The surface this nanobody comes to cover is formed mostly by helices, with a few adjoining loops, and it mixes nonpolar side chains with charged and polar ones. It belongs to AlpA, a predicted DNA-binding transcriptional regulator from Nitrosomonadales, and the sequence used here may be a single domain of that protein. All structures and outcomes below are computed, so they are plausible expectations that no experiment has checked.

The target sequence is: MQLNIQTRTTTFLRLPKVREIAGGVASSTIWGWVKAGKFPKPIKLSENCTAWKAADVEAWAQDRIAASQDAEV

The starting nanobody is: QVQLQESGGGLVQAGGSLRLSCAASGTPFSTKHMGWYRQAPGKEREFVATILSVGFTFYADSVKGRFTISRDNAKNTVYLQMNSLKPEDTAVYYCAVLDLARMRPNYWGQGTQVTVSS

Backbone model:
Amino acid sequence: MQLNIQTRTTTFLRLPKVREIAGGVASSTIWGWVKAGKFPKPIKLSENCTAWKAADVEAWAQDRIAASQDAEV
Amino acid sequence: QVQLQESGGGLVQAGGSLRLSCAASGTPFSTKHMGWYRQAPGKEREFVATILSVGFTFYADSVKGRFTISRDNAKNTVYLQMNSLKPEDTAVYYCAVLDLARMRPNYWGQGTQVTVSS
């Protein structure tokens, strides 16, 4: 499975978009995963701007997709 | 309730092309991650391609460079363009809505048969 980093240099995703990607989970779930080392850590772009590197979230998603490929209906 | 309807399957000669479509209803499509899976006779269902709501795409190694997944949020539709088809691509192709938090597809279509003759 290939990560598609095709046209962007570095893109940042804010918490609402990160929640959407993760399946609509609560913000507390994202932060719990970060604390447990099960989700990439965010960075501070400015004092009031916390974001995730899109590449880190994409890599996380790739691992979840790989784990799901044998799911039964 | 989410409903998925695949179309575009059929019989094609090796080296040929097909475009599969999957129309979704009953859900806010623009926020959903969509995927294509396939199952050949006597084999387990296997991953083919995924497109996330944000446009990230992922492909199985066996189809990279030949298949392209895309989405049209205005039409609530995901596509699989299949080029340079080989007999080993013969399978029932299923559209799915993925749940990355649960690491599995939540919903499946009924499937569309793709048969590639040598």

Residues are numbered sequentially along each chain, without an antibody numbering scheme. Each variant is made from, and compared with, the best design so far, called the reference. The first reference is the starting nanobody, which has no reliable placement on the target.

F56L+F58L, in the binder's CDR2 loop, gives a predicted loss. Both aromatic rings become smaller, branched side chains that remain nonpolar. Neither design settles convincingly on the target, so contacts cannot explain the difference.

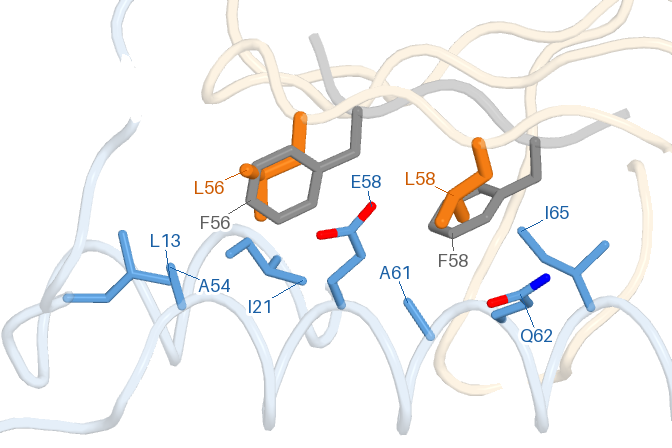
F56L+F58L is shown with old side chains in gray, new ones in orange, and target residues, including Leu13, Ile21 and Ile65, in blue. Each close-up shows one of several predicted models, with close polar atoms joined by dashes; the text counts only contacts that most of the models share.

With F58D+Y59L, the modelled interaction gets weaker. Two neighbouring CDR2 aromatics give way to a short acid and a leucine. The placement is still uncertain, and the effects of added charge and lost rings cannot be separated.

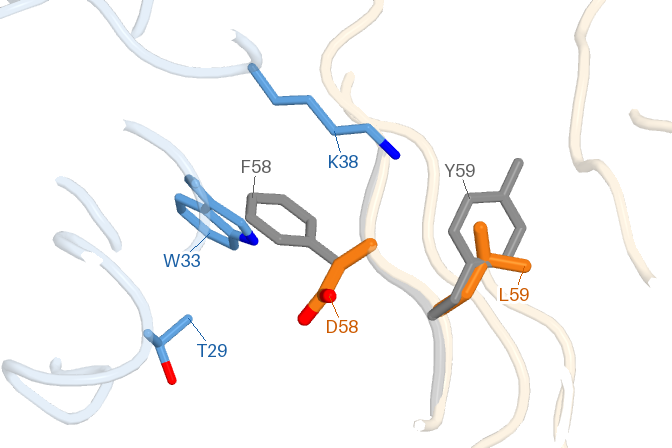
F58D+Y59L appears with target Thr29, Trp33 and Lys38, the old binder laid onto the new pose.

F56H alone brings a predicted loss. Histidine keeps a flat ring at this CDR2 position but is smaller and more polar than phenylalanine. The position may prefer more nonpolar surface, although there are no dependable contacts to support that inference.

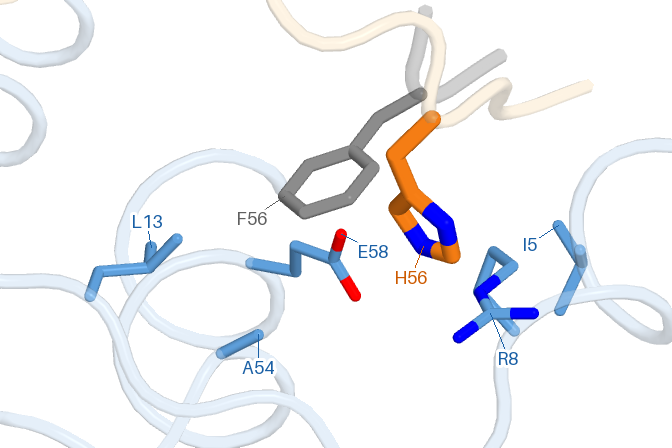
F56H is drawn with target Ile5, Arg8, Leu13, Ala54 and Glu58.

F56Y+F58I weakens the modelled interaction. One binder ring gains a hydroxyl, while the other is replaced by a branched aliphatic side chain. With the binding geometry unresolved, the cause remains open.

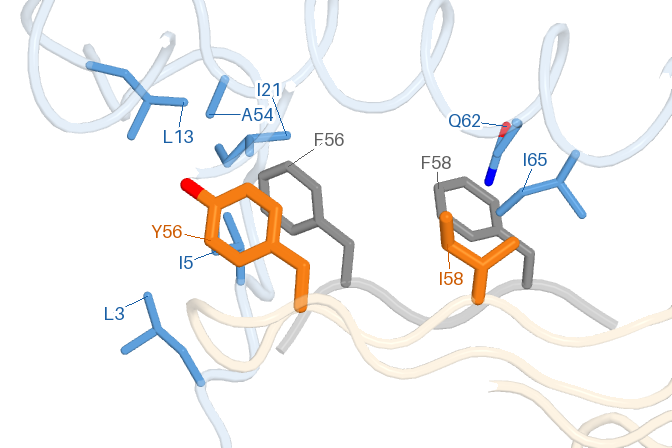
F56Y+F58I is shown among target residues including Leu13, Ile21, Gln62 and Ile65.

For H33P+R104G, the result is a predicted loss. Proline restricts the backbone in CDR1, and glycine loosens it in CDR3 while removing a positive charge. Either could alter a loop's shape, but no trustworthy pose shows whether that matters here.

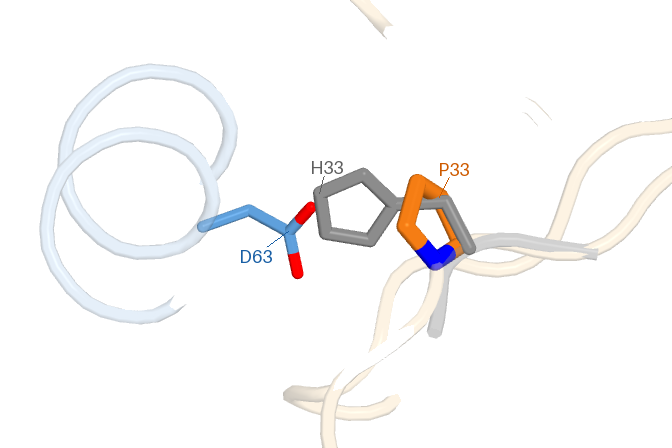
H33P appears with target Asp63, the old binder superimposed on the new pose.

T31N+L52A makes the modelled interaction weaker. It puts an amide in CDR1 and trims a CDR2 leucine to a methyl group. Again there is no firm placement to interpret, and the starting nanobody remains the reference.

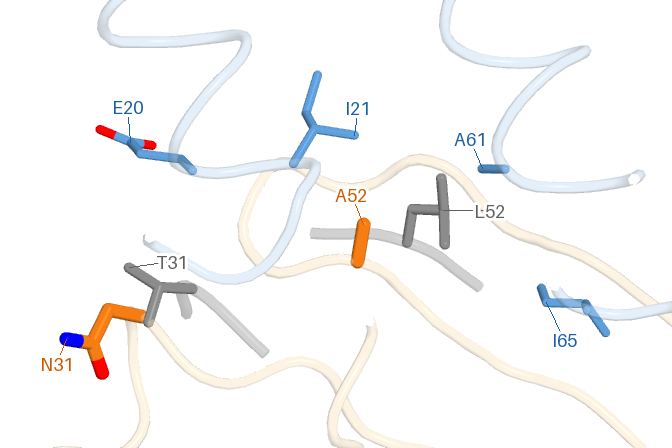
T31N+L52A is drawn with target Glu20, Ile21, Ala61 and Ile65.

F56W produces a large predicted gain and becomes the reference. Where the phenylalanine design had no settled position, binder Trp56 now rests against target Leu13, Ile21, Ala54, Val57 and Glu58. These residues make a mostly nonpolar patch, to which even glutamate can contribute the carbon portion of its side chain. The broad indole probably spans this patch better than a smaller side chain can, anchoring the nanobody. That reading fits the loss with histidine and the paired variants containing leucine or tyrosine. Because this edit comes alone, the gain can be assigned to it.

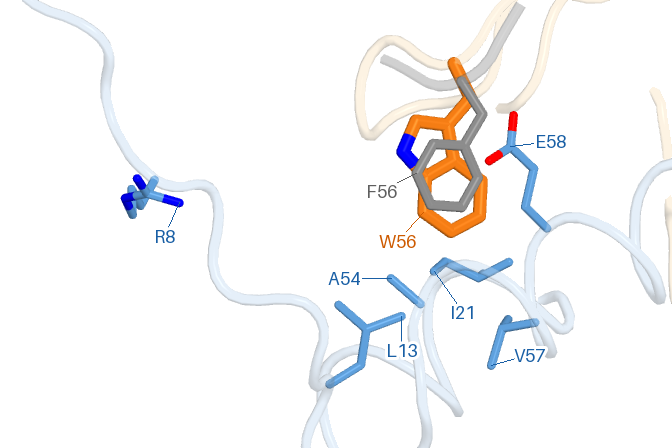
F56W is shown with target Arg8, Leu13, Ile21, Ala54, Val57 and Glu58.

V54I leaves the modelled interaction essentially unchanged. Valine and isoleucine at this CDR2 position both lie against target Lys17 and Ile21. The extra carbon finds no new partner, and the reference keeps its valine.

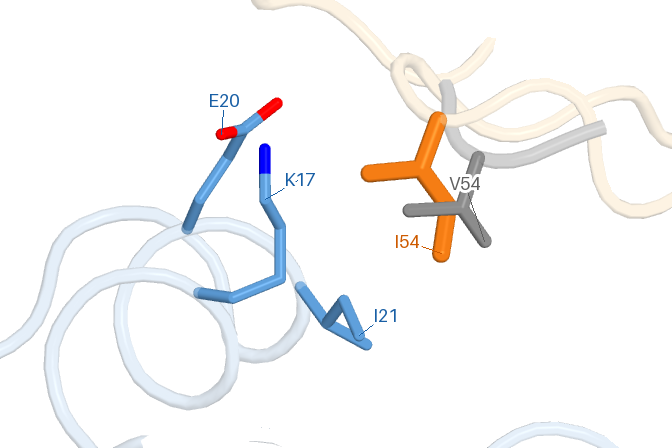
V54I appears beside target Lys17, Glu20 and Ile21.

F58I+L98T leads to a predicted loss. Binder Phe58 lies along target Glu58, Gln62 and Ile65, on successive turns of a helix, whereas isoleucine reaches only the latter two. In CDR3, Leu98 grazes target Ile65 and Ser68, and threonine retains only the light touch on Ile65. Binder Val54 also loses contact with target Lys17. A flat ring may cover the helix face better, though either edit could be responsible.

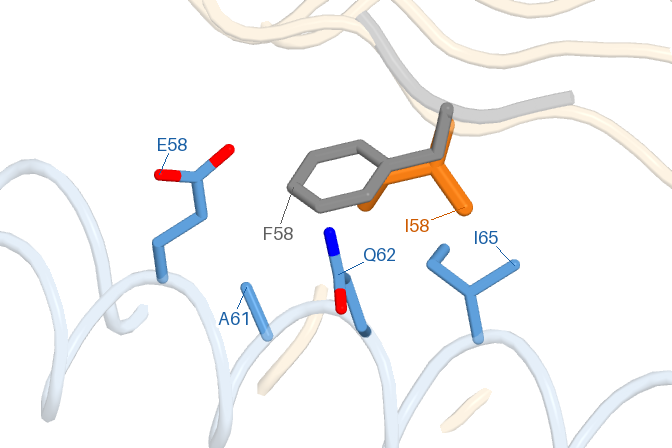
F58I is drawn with target Glu58, Ala61, Gln62 and Ile65.

With S53N+F58K, the modelled interaction gets much weaker. In the reference, binder Ser53 hydrogen-bonds to target Glu20 and binder Phe58 covers the helix around target Ile65; the variant can no longer be placed with confidence. Asparagine changes the reach of the hydrogen-bonding group, and lysine brings a flexible, charged chain to a site that held a ring. The nearby target Glu58 might seem to invite lysine, but an opposite charge does not guarantee a useful pairing.

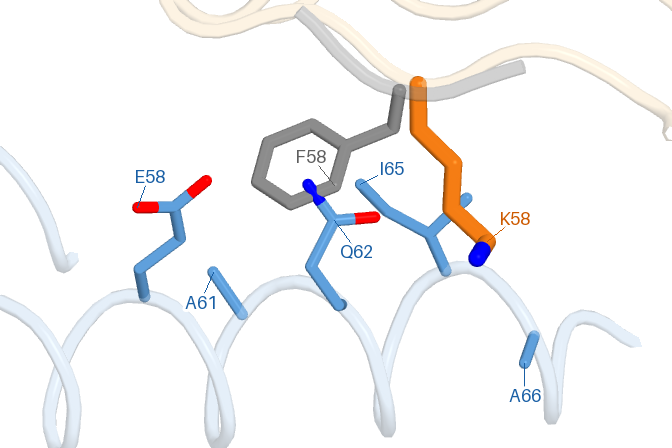
F58K is shown with target Glu58, Ala61, Gln62, Ile65 and Ala66.

L98K results in a predicted loss. Lysine brushes target Ile65 and Ser68 just as leucine does, but further along CDR3, binder Met103 stops packing against target Arg64. The new charge may be poorly accommodated or may shift the loop. Even a residue with little direct contact can influence its neighbours.

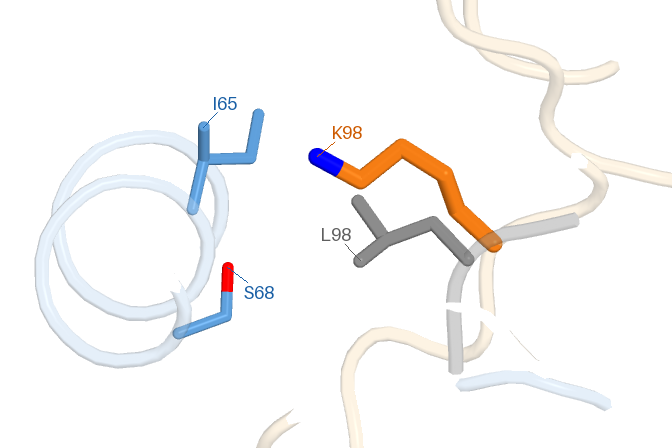
L98K appears with target Ile65 and Ser68.

The modelled interaction weakens with V54L+F58Y. Binder Leu54 keeps target Ile21 but trades Lys17 for Leu13, while binder Tyr58 keeps target Ile65 and gives up Glu58 and Gln62. The hydrogen bond from binder Ser53 to target Glu20 disappears, as does the contact of binder Ala101 with target Trp33. Such scattered changes suggest that two conservative edits together alter how the nanobody sits.

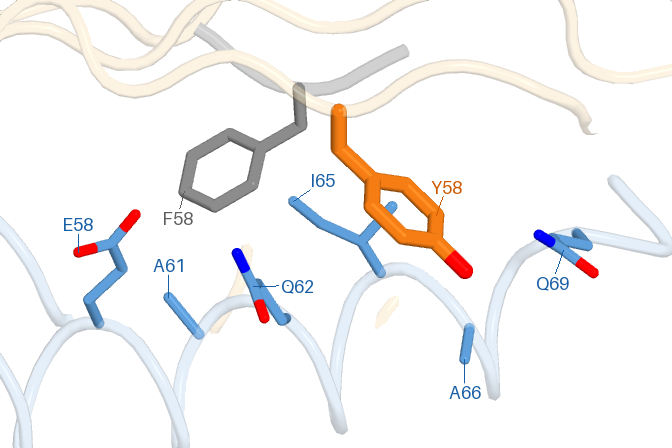
F58Y is drawn among target residues including Glu58, Gln62, Ile65 and Gln69.

T50D+F58M causes a large predicted loss. Binder Thr50 and Phe58, both in CDR2, press against target Ile65 in the reference, and the variant has no dependable pose. Burying an aspartate beside isoleucine would be costly, and methionine lacks the ring's rigid face. Both explanations are reasonable, but neither is tested separately.

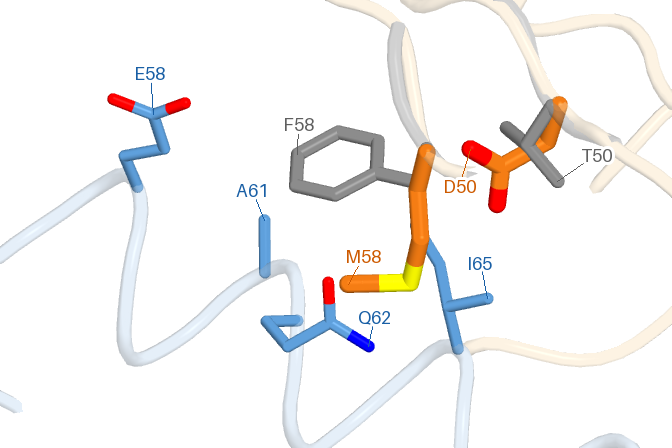
T50D+F58M is shown with target Glu58, Ala61, Gln62 and Ile65, the variant laid onto the earlier design's pose.

L52Q+R104F makes the modelled interaction far weaker. Beforehand, binder Leu52 in CDR2 only skims target Ile21 and Ala61, and binder Arg104 in CDR3 only skims target Ser68 and Ala71. Afterwards, the placement becomes uncertain. Such light contacts do not explain so large a change, though a polar amide near nonpolar target residues, or altered loop shapes, could contribute.

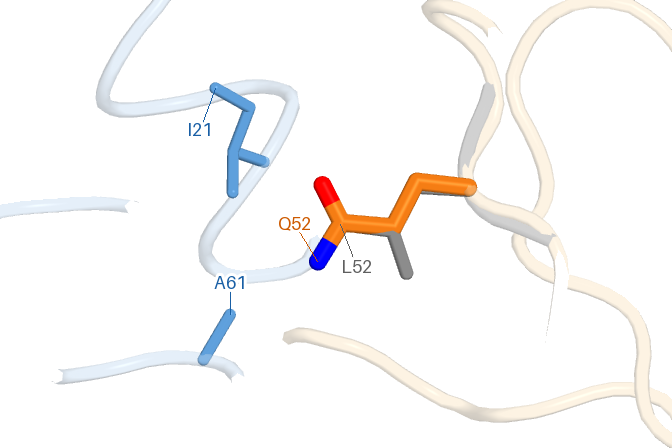
L52Q appears with target Ile21 and Ala61, the variant superimposed on the earlier design's pose.

S53T+D99N gives a predicted gain, and both edits join Trp56 in the reference. Binder Thr53 keeps a hydroxyl and the hydrogen bond to target Glu20. In CDR3, Asp99 had no persistent partner, whereas Asn99 sits against target Gly23 and hydrogen-bonds to its backbone. An amide can donate a hydrogen bond where a carboxylate cannot, which may explain the new contact, although the gain belongs to the pair. It comes despite lost packing of binder Val54 against target Lys17 and of binder Met103 against target Arg64.

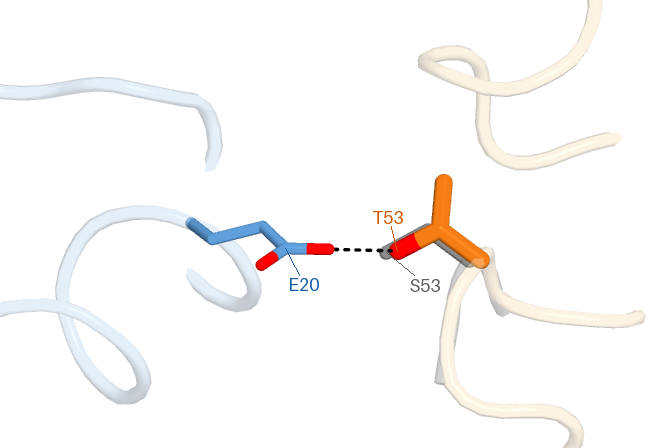
S53T is drawn with target Glu20.

With V54I+M103P, the modelled interaction gets stronger, and this variant becomes the reference. Binder Ile54 contacts target Ile21 as valine did, and binder Pro103 grazes target Arg64, Ala67 and Ser68 as methionine did, so the contacts offer no clear explanation. Proline may steady CDR3 in a suitable shape. The earlier neutral result for V54I is compatible with that idea, but it came from a different reference, and M103P is never tried alone.

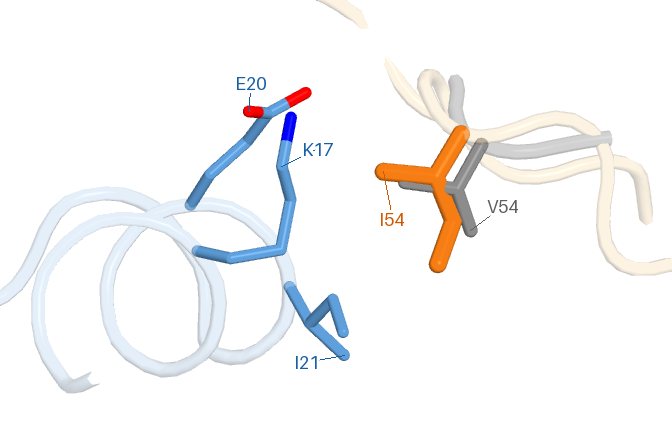
V54I is shown with target Lys17, Glu20 and Ile21.

The best design overall carries S53T+V54I+F56W+D99N+M103P, with a confidently modelled interface and a large predicted gain over the start. Its sequence is: QVQLQESGGGLVQAGGSLRLSCAASGTPFSTKHMGWYRQAPGKEREFVATILTIGWTFYADSVKGRFTISRDNAKNTVYLQMNSLKPEDTAVYYCAVLNLARPRPNYWGQGTQVTVSS

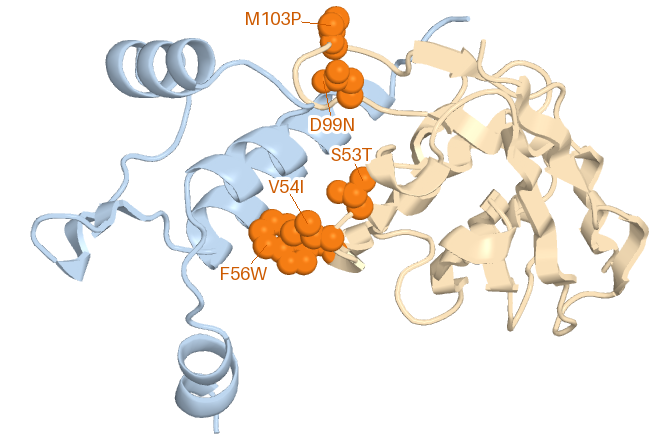
The whole final complex shows the target in pale blue and the binder in pale orange, with side chains that differ from the start as orange spheres.

Against this target, the predictions favor a nonpolar core built around CDR2. The clearest preference is for tryptophan at binder position 56, covering the patch around target Leu13, Ile21 and Val57. Binder Phe58 lies along target Glu58, Ala61, Gln62 and Ile65, and every variant replacing it gives a predicted loss, although each also carries another edit. Binder Phe47, Thr50 and Leu100 add to the cover over target Ile65, while either valine or isoleucine at binder position 54 suits target Ile21.

Around that core, the favored design places well-matched hydrogen-bonding groups: a small hydroxyl side chain at binder position 53 for target Glu20, binder His33 and Asn99 for the backbone of target Ile21 and Gly23, and framework Tyr37 for target Ser68. The CDR3 backbone from Leu100 to Arg102 bonds to target Ala22 and Arg64, and proline is accommodated just beyond it. Binder Ala101 and Arg45 extend the packing to target Trp33 and Val73, respectively. Several of these contacts are seen in the model without being tested by an edit.

The predictions argue against histidine at binder position 56 and lysine at 98. Less directly, because the evidence comes from paired edits, they discourage charge at binder positions 50 and 58 and replacement of binder Leu52 or Arg104. They favor keeping broad aromatic faces on the target's nonpolar patches, with neutral polar side chains where the target offers a hydrogen-bond partner.